Mutating a minibinder against a bacterial DUF5329 protein

The starting design is an 81-residue helical minibinder that lies against its target, a bacterial DUF5329 domain-containing protein, mainly through its first helix.

Target: MNPFLKLCLFLLLAGFGVQTQAATEVRNEARDIEALIQTVAHLQGATFLRNGSEYTAVKAAEHLRLKWKNAGSRVKTAEQFIDYCATRSSMSGETYRIRLVDGKTVDSAVFLRARLKELRGAPATARPATR

Starting design: SLPEAKYARYKINEMHPELQFDLDQLDLNSEAGKARAAEIRAQMAKLKAQRAVVKAEMAILFEETGEEPGPDDTRDKEFDQ

In silico complex, binder last:
């Protein structure tokens, strides 16, 4: 290959550097569900409320993971995970709730839906729709 | 009916992970933990019996309607004896 042709080929390839394949992002529901569970596991200072009992963030994440495993094929999307695993107790019918560090209590499902929206496309620092 | 039986099975299966989690959190060396564990185990035994009844009803209903069981209907093979 002539050095001149090699240089021209190299310059063409360098021009493509910015056109890395923008991956067509296929939403990975399992990755999103995992991210939700990890958000719960790392929510410092929060208390998880279930059936009148209080649980640490780590125990709440373990509980969510167990429910996800046992839900099997019924959970195909992150929204179904929230609805079927993170919304209410099957024993009591009571909603799961989170007491945040500022003392405010929110439904677990509301918190996780807001978090899912943040994970999927909102800028991390400025604009949660519900803040 | 078959839809009602499927819903009952779904509700029973949804309750089992919550009871198992509560059981796993108990201090079984304390008297309070032992008493609560006995309560939870009794509730789980009741759910298992209810599930067996619903499974038997679903088997009859599948035959009567001619509907083939789906993947969720055959997934829990430890209860398919």
């Amino acid at each position: 290959m002539n050095p001149f042709l090699k240089l021209c080929l190299f310059l063409l390839l360098a021009g493509f550097g910015v056109q890395t394949q923008a991956a067509t992002e296929v939403r990975n529901e399992a990755r999103d569900i995992e991210a939700l569970i990890q958000t719960v596991a790392h929510l410092q200072g929060a208390t998880f409320l279930r059936n009148g009992s209080e649980y640490t963030a780590v125990k709440a994440a373990e509980h969510l993971r167990l429910k996800w495993k046992n839900a099997g094929s019924r959970v195909k999307t992150a929204e179904q995970f929230i609805d079927y695993c993170a919304t209410r107790s099957s024993m009591s019918g009571e909603t799961y709730r989170i007491r945040l560090v500022d003392g405010k209590t929110v439904d677990s499902a509301v918190f996780l839906r807001a978090r899912l929206k943040e994970l999927r496309g909102a800028p991390a620092t400025a604009r949660p729709a519900t803040r | 009916s078959l839809p009602e039986a499927k819903y009952a099975r779904y509700k029973i299966n949804e309750m089992h992970p919550e009871l198992q989690f509560d059981l796993d959190q108990l201090d079984l060396n304390s008297e309070a933990g032992k008493a609560r564990a006995a309560e939870i185990r009794a509730q789980m035994a009741k759910l298992k019996a209810q599930r067996a009844v619903v499974k038997a009803e679903m088997a009859i209903l599948f035959e009567e309607t001619g509907e083939e069981p789906g993947p969720d209907d055959t997934r829990d093979k430890e209860f398919d004896q």

Binder E18 sits amid polar target side chains, and binder F21 rests against target Y55, K59, E62 and H63. From the third helix, binder D72 hydrogen bonds to target S73. All structures here are computed, so read every effect on binding as a prediction, not a measurement.

Every mutation is in the binder. Each mutant is compared with the reference, the best design so far, which at first is the starting design.

1. What do E18L, F21T and D72E do together? E18 forms salt bridges with target R50 and K67 and hydrogen bonds with R50, S89, S90 and Y96. F21 lies against the target patch around H63, and D72 bonds to target S73. Result: Predicted binding is weaker, and the mutant cannot be placed reliably. Losing both a polar network and an aromatic ring could explain this, though the effects are not separable.

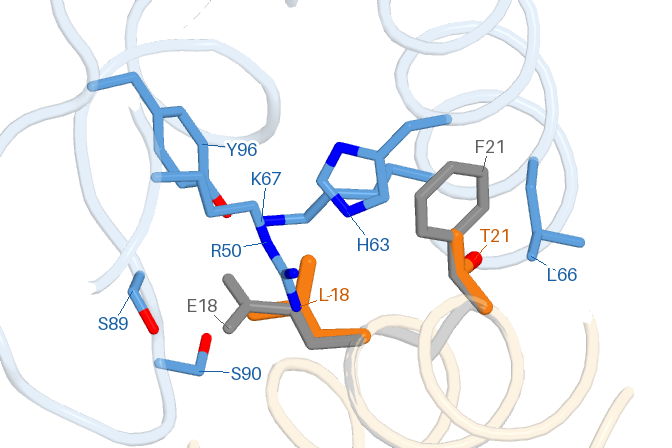
E18L and F21T are overlaid on the earlier pose near target R50, H63 and K67, with old side chains gray, new ones orange and target residues blue. In every panel, a dashed line is a polar contact in that particular model; a bond that most other predictions lack is treated as absent in the text.

2. How does the design respond to E18F, Q25V and R75Q? E18 holds its polar network, while Q25 only grazes target K59 and R75 brushes target N70, A71 and G72. Result: Predicted affinity is lower, with no dependable pose. E18F is the likeliest cause, since phenylalanine cannot replace the carboxylate's bonds, but it is not tested alone.

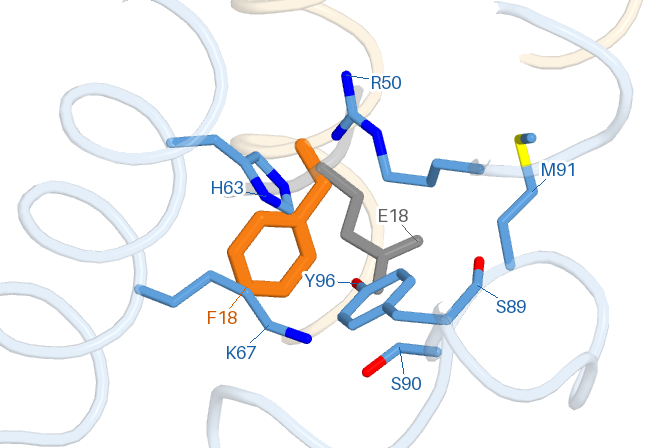
E18F is shown with target R50, K67, S89 and Y96.

3. What happens with E78L alone? E78, in the third helix, has no lasting contact with the target. Result: Predicted binding is about the same, and the reference stays. The mutant's placement is uncertain, so no contact can be assigned to the leucine.

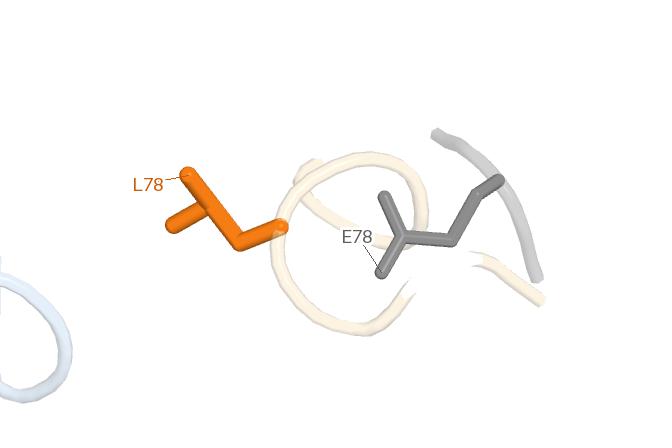
E78L is overlaid on the earlier pose, with no target residue near enough to draw.

4. What is the effect of E14F, P17Y and E18N? E14 hydrogen bonds to target S90, P17 leans on target K67, and E18 pairs with target R50 and K67. Result: The mutant has weaker predicted binding and no trustworthy pose. Asparagine lacks the charge for salt bridges, and the new rings may crowd the site; either could contribute.

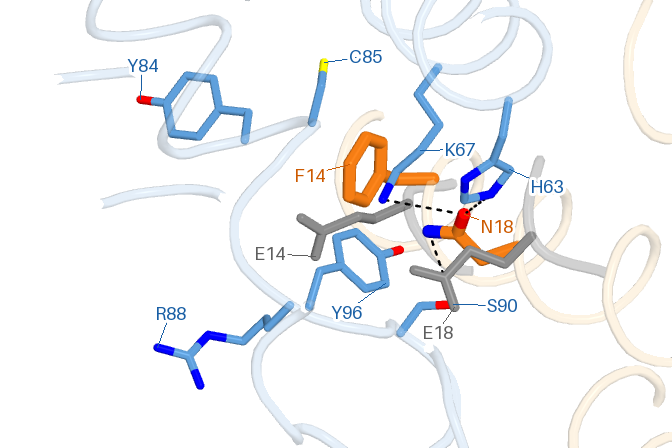
E18N and E14F appear with target K67, Y84, S90 and Y96.

5. What does H16I change? H16 is in the first helix but makes no regular contact with the target. Result: Predicted affinity is higher, and H16I enters the reference. I16 also stays clear of the target. Elsewhere, binder E18 gains a hydrogen bond to target H63, and binder E14 loses its bond to target S90. The effect seems indirect, perhaps through how the helix sits.

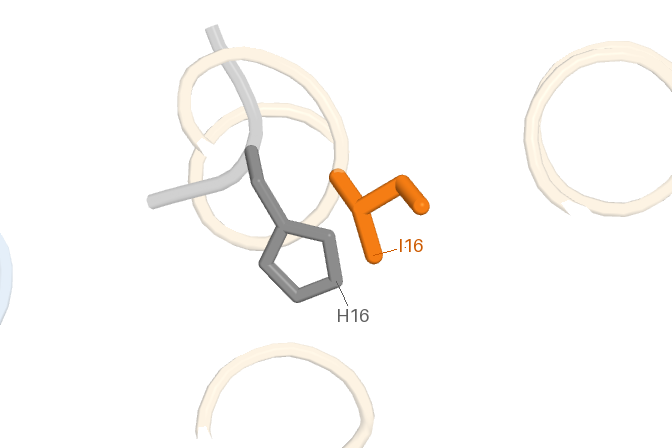
H16I is shown, with no target residue within drawing range.

6. How do Y10K, E14D and F79L fare? Y10 rests against target R74, E14 against target S90, and F79 against target N70. Result: Predicted binding is weaker. D14 forms a salt bridge with target R74, but K10 loses touch with the target and L79 only skims N70. The new charge pair apparently does not make up for the missing rings, and lysine is a poor electrostatic match for arginine.

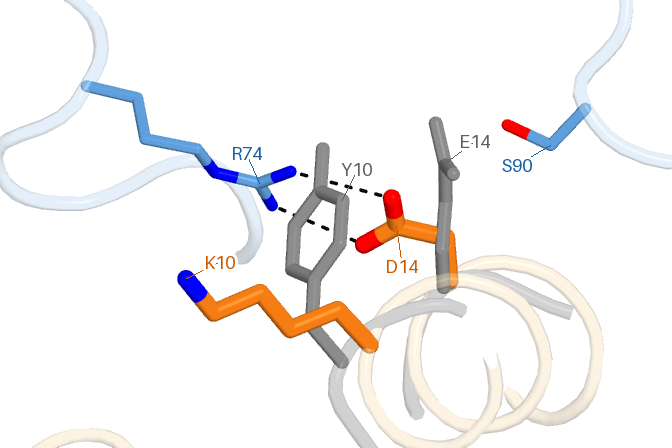
E14D and Y10K are drawn with target R74 and S90.

7. What does E78L do with I16 in place? E78 still has no persistent target partner. Result: This time predicted affinity is lower. L78 finds no partner either, and binder R75 loses its hydrogen bond to the backbone of target N70. The leucine may disturb its neighborhood without adding anything in this pose.

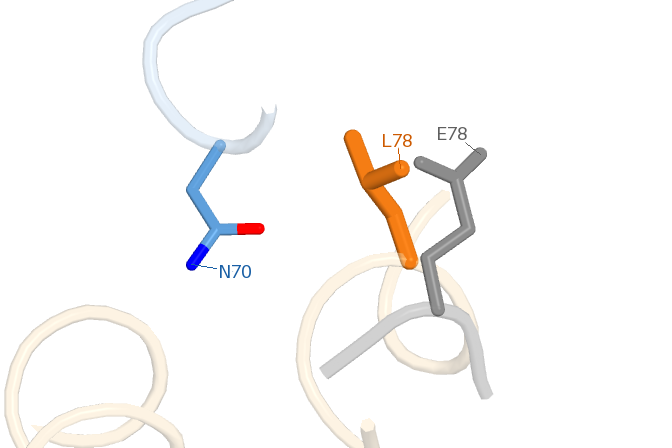
E78L is shown beside target N70.

8. What follows from M15Q, Q25Y and F79L? M15 lightly contacts target M91, Q25 lies against target Y55, and F79 against target N70. Result: Predicted binding weakens. Yet Q15 sits against target M91, Y25 against Y55 and K59, and L79 against K69 and N70. Binder R75 again loses its bond to the target N70 backbone, which may matter, but the added contacts leave the decline largely unexplained.

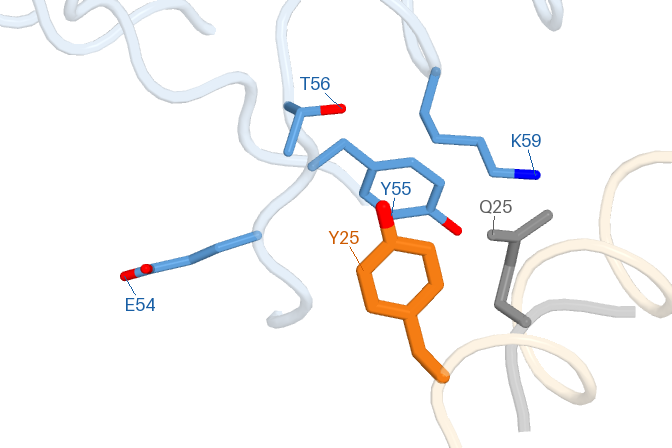
Q25Y appears with target E54, Y55, T56 and K59.

9. What comes of combining E14N, D22E and E78L? E14 touches target S90, D22 forms a salt bridge with target R50, and E78 remains out of contact. Result: Predicted binding is much stronger, and all three mutations join H16I in the reference. N14 hydrogen bonds to target N70, L78 rests on target K69, and E22 only brushes target S53 and Y55. Binder Y10 gains a backbone hydrogen bond with target N70 and settles against N70 and A71. Binder E18 gives up its salt bridges and its bond to target H63. The binder seems to shift toward target N70, whose amide suits a partner like asparagine, but no single mutation can take the credit.

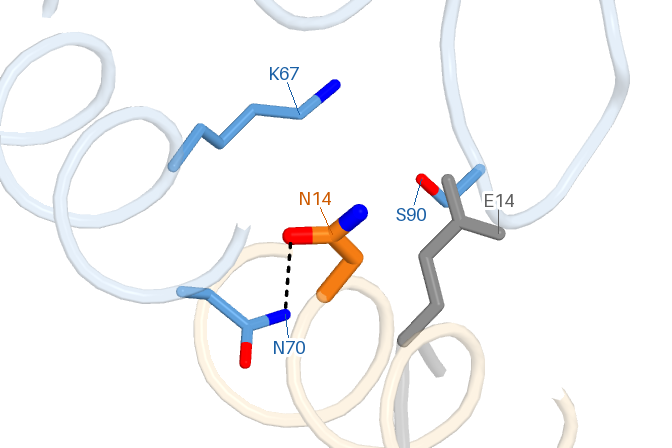
E14N is shown with target K67, N70 and S90.

10. Where do Y10N, E18D and L78Y lead? Y10 contacts target N70, A71 and R74, and L78 touches target K69. E18 now hydrogen bonds to target N51, S89 and the backbone of S90. Result: Predicted affinity is far lower, and the pose is unresolved. Aspartate keeps the charge but may fall short of E18's partners, while the loss of the Y10 ring could be just as important.

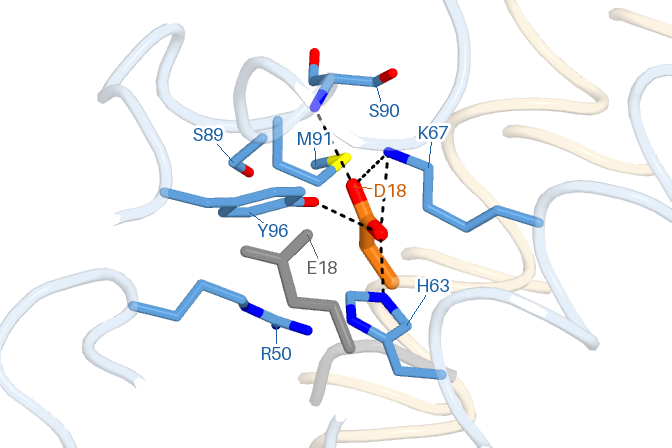
E18D is drawn with target H63, S89, S90 and M91.

11. What does Y10V do by itself? Y10 lies across target N70, A71 and R74, with a backbone hydrogen bond to N70. Result: Predicted binding is much weaker, and no reliable pose emerges. This isolates position 10. Valine is hydrophobic, but it is probably too small to cover the same surface, and it is less comfortable in a helix.

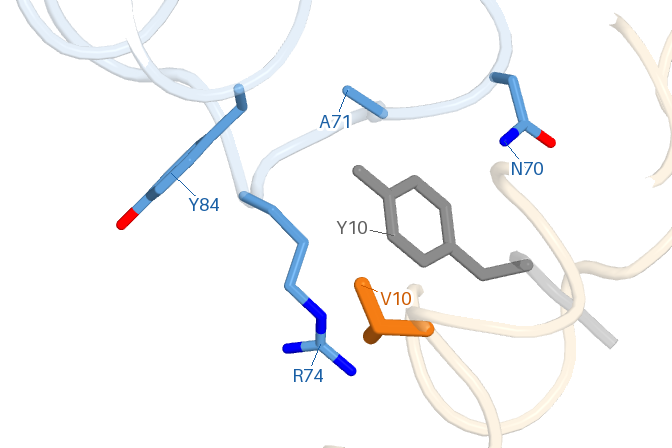
Y10V appears with target N70, A71, R74 and Y84.

12. How do N14S, E22D and F62Y affect the design? N14 hydrogen bonds to target N70, E22 grazes target S53 and Y55, and F62, in the second helix, is away from the interface. Result: The mutant's predicted affinity is much lower. S14 bonds to target S90, D22 pairs with target R50, and Y62 makes no contact. Binder E18 regains its salt bridges but loses its bond to target N51. Binder Y10 loses its bond with target N70, and binder M15 leaves target S90. This resembles the earlier arrangement, suggesting that the hold on N70 is worth more than those salt bridges.

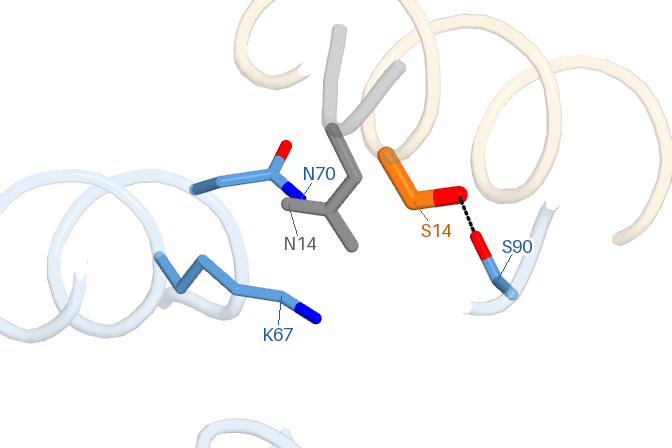
N14S is shown among target K67, N70 and S90.

13. What about Y10S alone? Y10 spans the target surface from N70 and A71 to R74. Result: Predicted binding is far weaker, and the mutant's position on the target is in doubt. Serine keeps a hydroxyl but no ring. Taken with valine, this suggests that the site needs tyrosine's broad aromatic side chain.

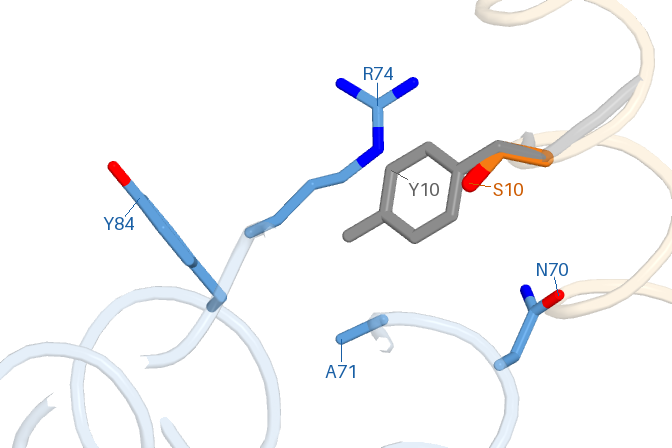
Y10S is overlaid on the earlier pose beside target N70, A71, R74 and Y84.

14. What happens with Q25E, L78M and F79T? Q25 bonds to the backbone of target E54 and touches Y55. L78 meets target K69, and F79 covers target L66 and N70. Result: Predicted affinity is much lower. E25 stays against target Y55 and forms a salt bridge with K59, and M78 still reaches target K69. T79 loses contact, however, and binder Y10 comes away from target N70. The F79 ring may help hold this region together, though the mutant does not isolate it.

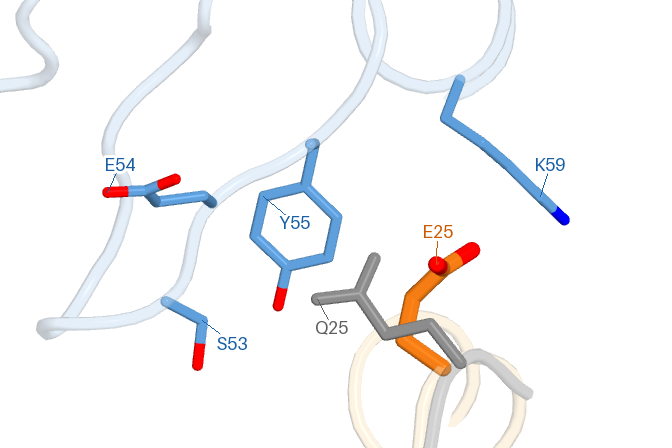
Q25E is drawn with target S53, E54, Y55 and K59.

15. What do P17L, Q20R and D76L bring? P17 touches target L66, while Q20 and D76 have no consistent target contacts. Result: Predicted binding is stronger, and all three are carried into the reference. L17 lies against target L66 and K67, L76 brushes target N70, and R20 makes no contact. Binder N13 gains a hydrogen bond to target N70, and binder F21 meets target Y55. Leucine plausibly offers more nonpolar surface and a more regular helix than proline, although the gain belongs to the set.

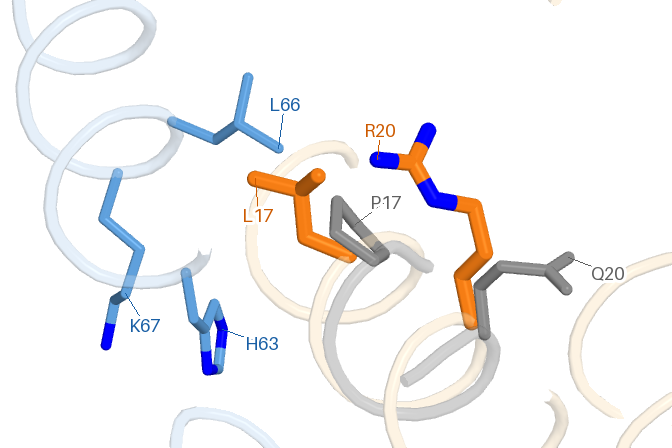
P17L and Q20R appear with target H63, L66 and K67.

16. What is the effect of L78F? L78 now makes only glancing contact with target K69. Result: Predicted affinity is essentially unchanged, so the reference keeps leucine. F78 lies more fully against K69, but extra contact at this apparently peripheral site seems to add little.

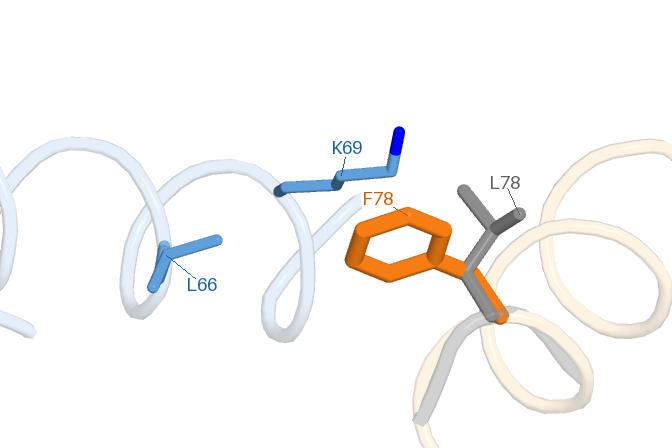
L78F is shown with target L66 and K69.

17. How does Q25G compare? Q25 hydrogen bonds to the backbone of target E54 and rests against Y55. Result: Predicted binding stays about level, and the reference keeps glutamine. G25 makes neither contact, which suggests that these interactions contribute little.

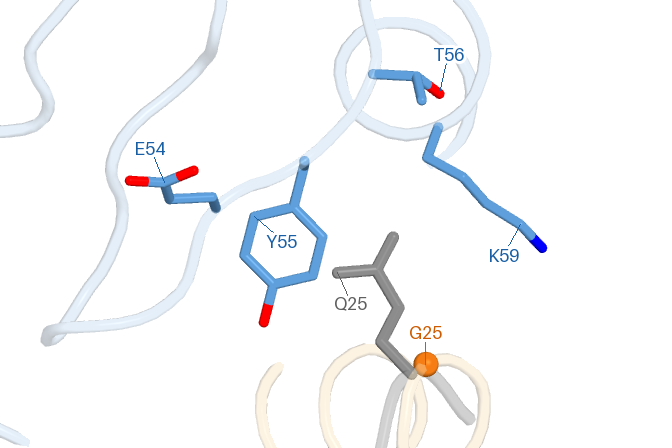
Q25G is drawn with target E54, Y55, T56 and K59.

The best design overall is mutant 15, carrying E14N, H16I, P17L, Q20R, D22E, D76L and E78L. Its predicted binding is much stronger than that of the starting design, and its interface is modeled with confidence.

Final design: SLPEAKYARYKINNMILELRFELDQLDLNSEAGKARAAEIRAQMAKLKAQRAVVKAEMAILFEETGEEPGPDDTRLKLFDQ

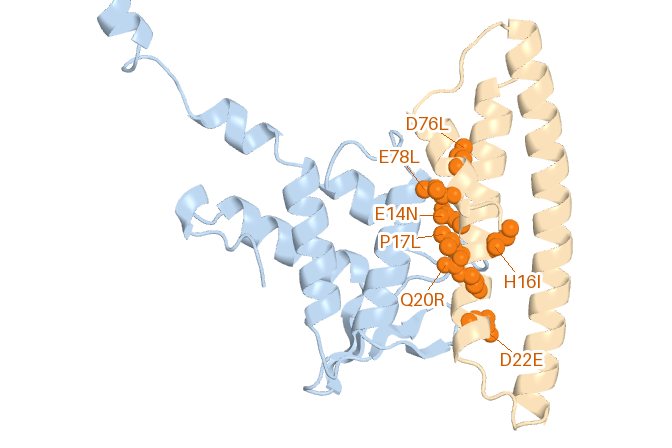
The whole final complex shows the target in pale blue and the binder in pale orange, with side chains that differ from the start as orange spheres.

What does this target want from a binder? The predictions favor a helix that gathers contacts around target N70. The clearest requirement is a large aromatic side chain at binder position 10, where tyrosine covers target N70, A71 and R74. Asparagines at binder positions 13 and 14 supply hydrogen bonds to N70. Nearby, the favored design places binder L17 against target L66 and K67, and binder F79 against target L66, K69 and N70.

Farther along, the predictions favor glutamate at binder position 18, bonding to target S89 and S90, although every replacement came with other mutations. Binder M15 and L19 provide nonpolar contact with target M91, and binder F21 covers the patch from target Y55 to L66. Isoleucine at binder position 16 helps without touching the target, while positions 25 and 78 each tolerate a change in size.

The predictions argue against small side chains at binder position 10 and, less directly, against replacing E18 or shrinking F79. They also discourage trading contact with target N70 for salt bridges to target R50, K59, K67 or R74: every mutant that gains such a charge pair has weaker predicted binding.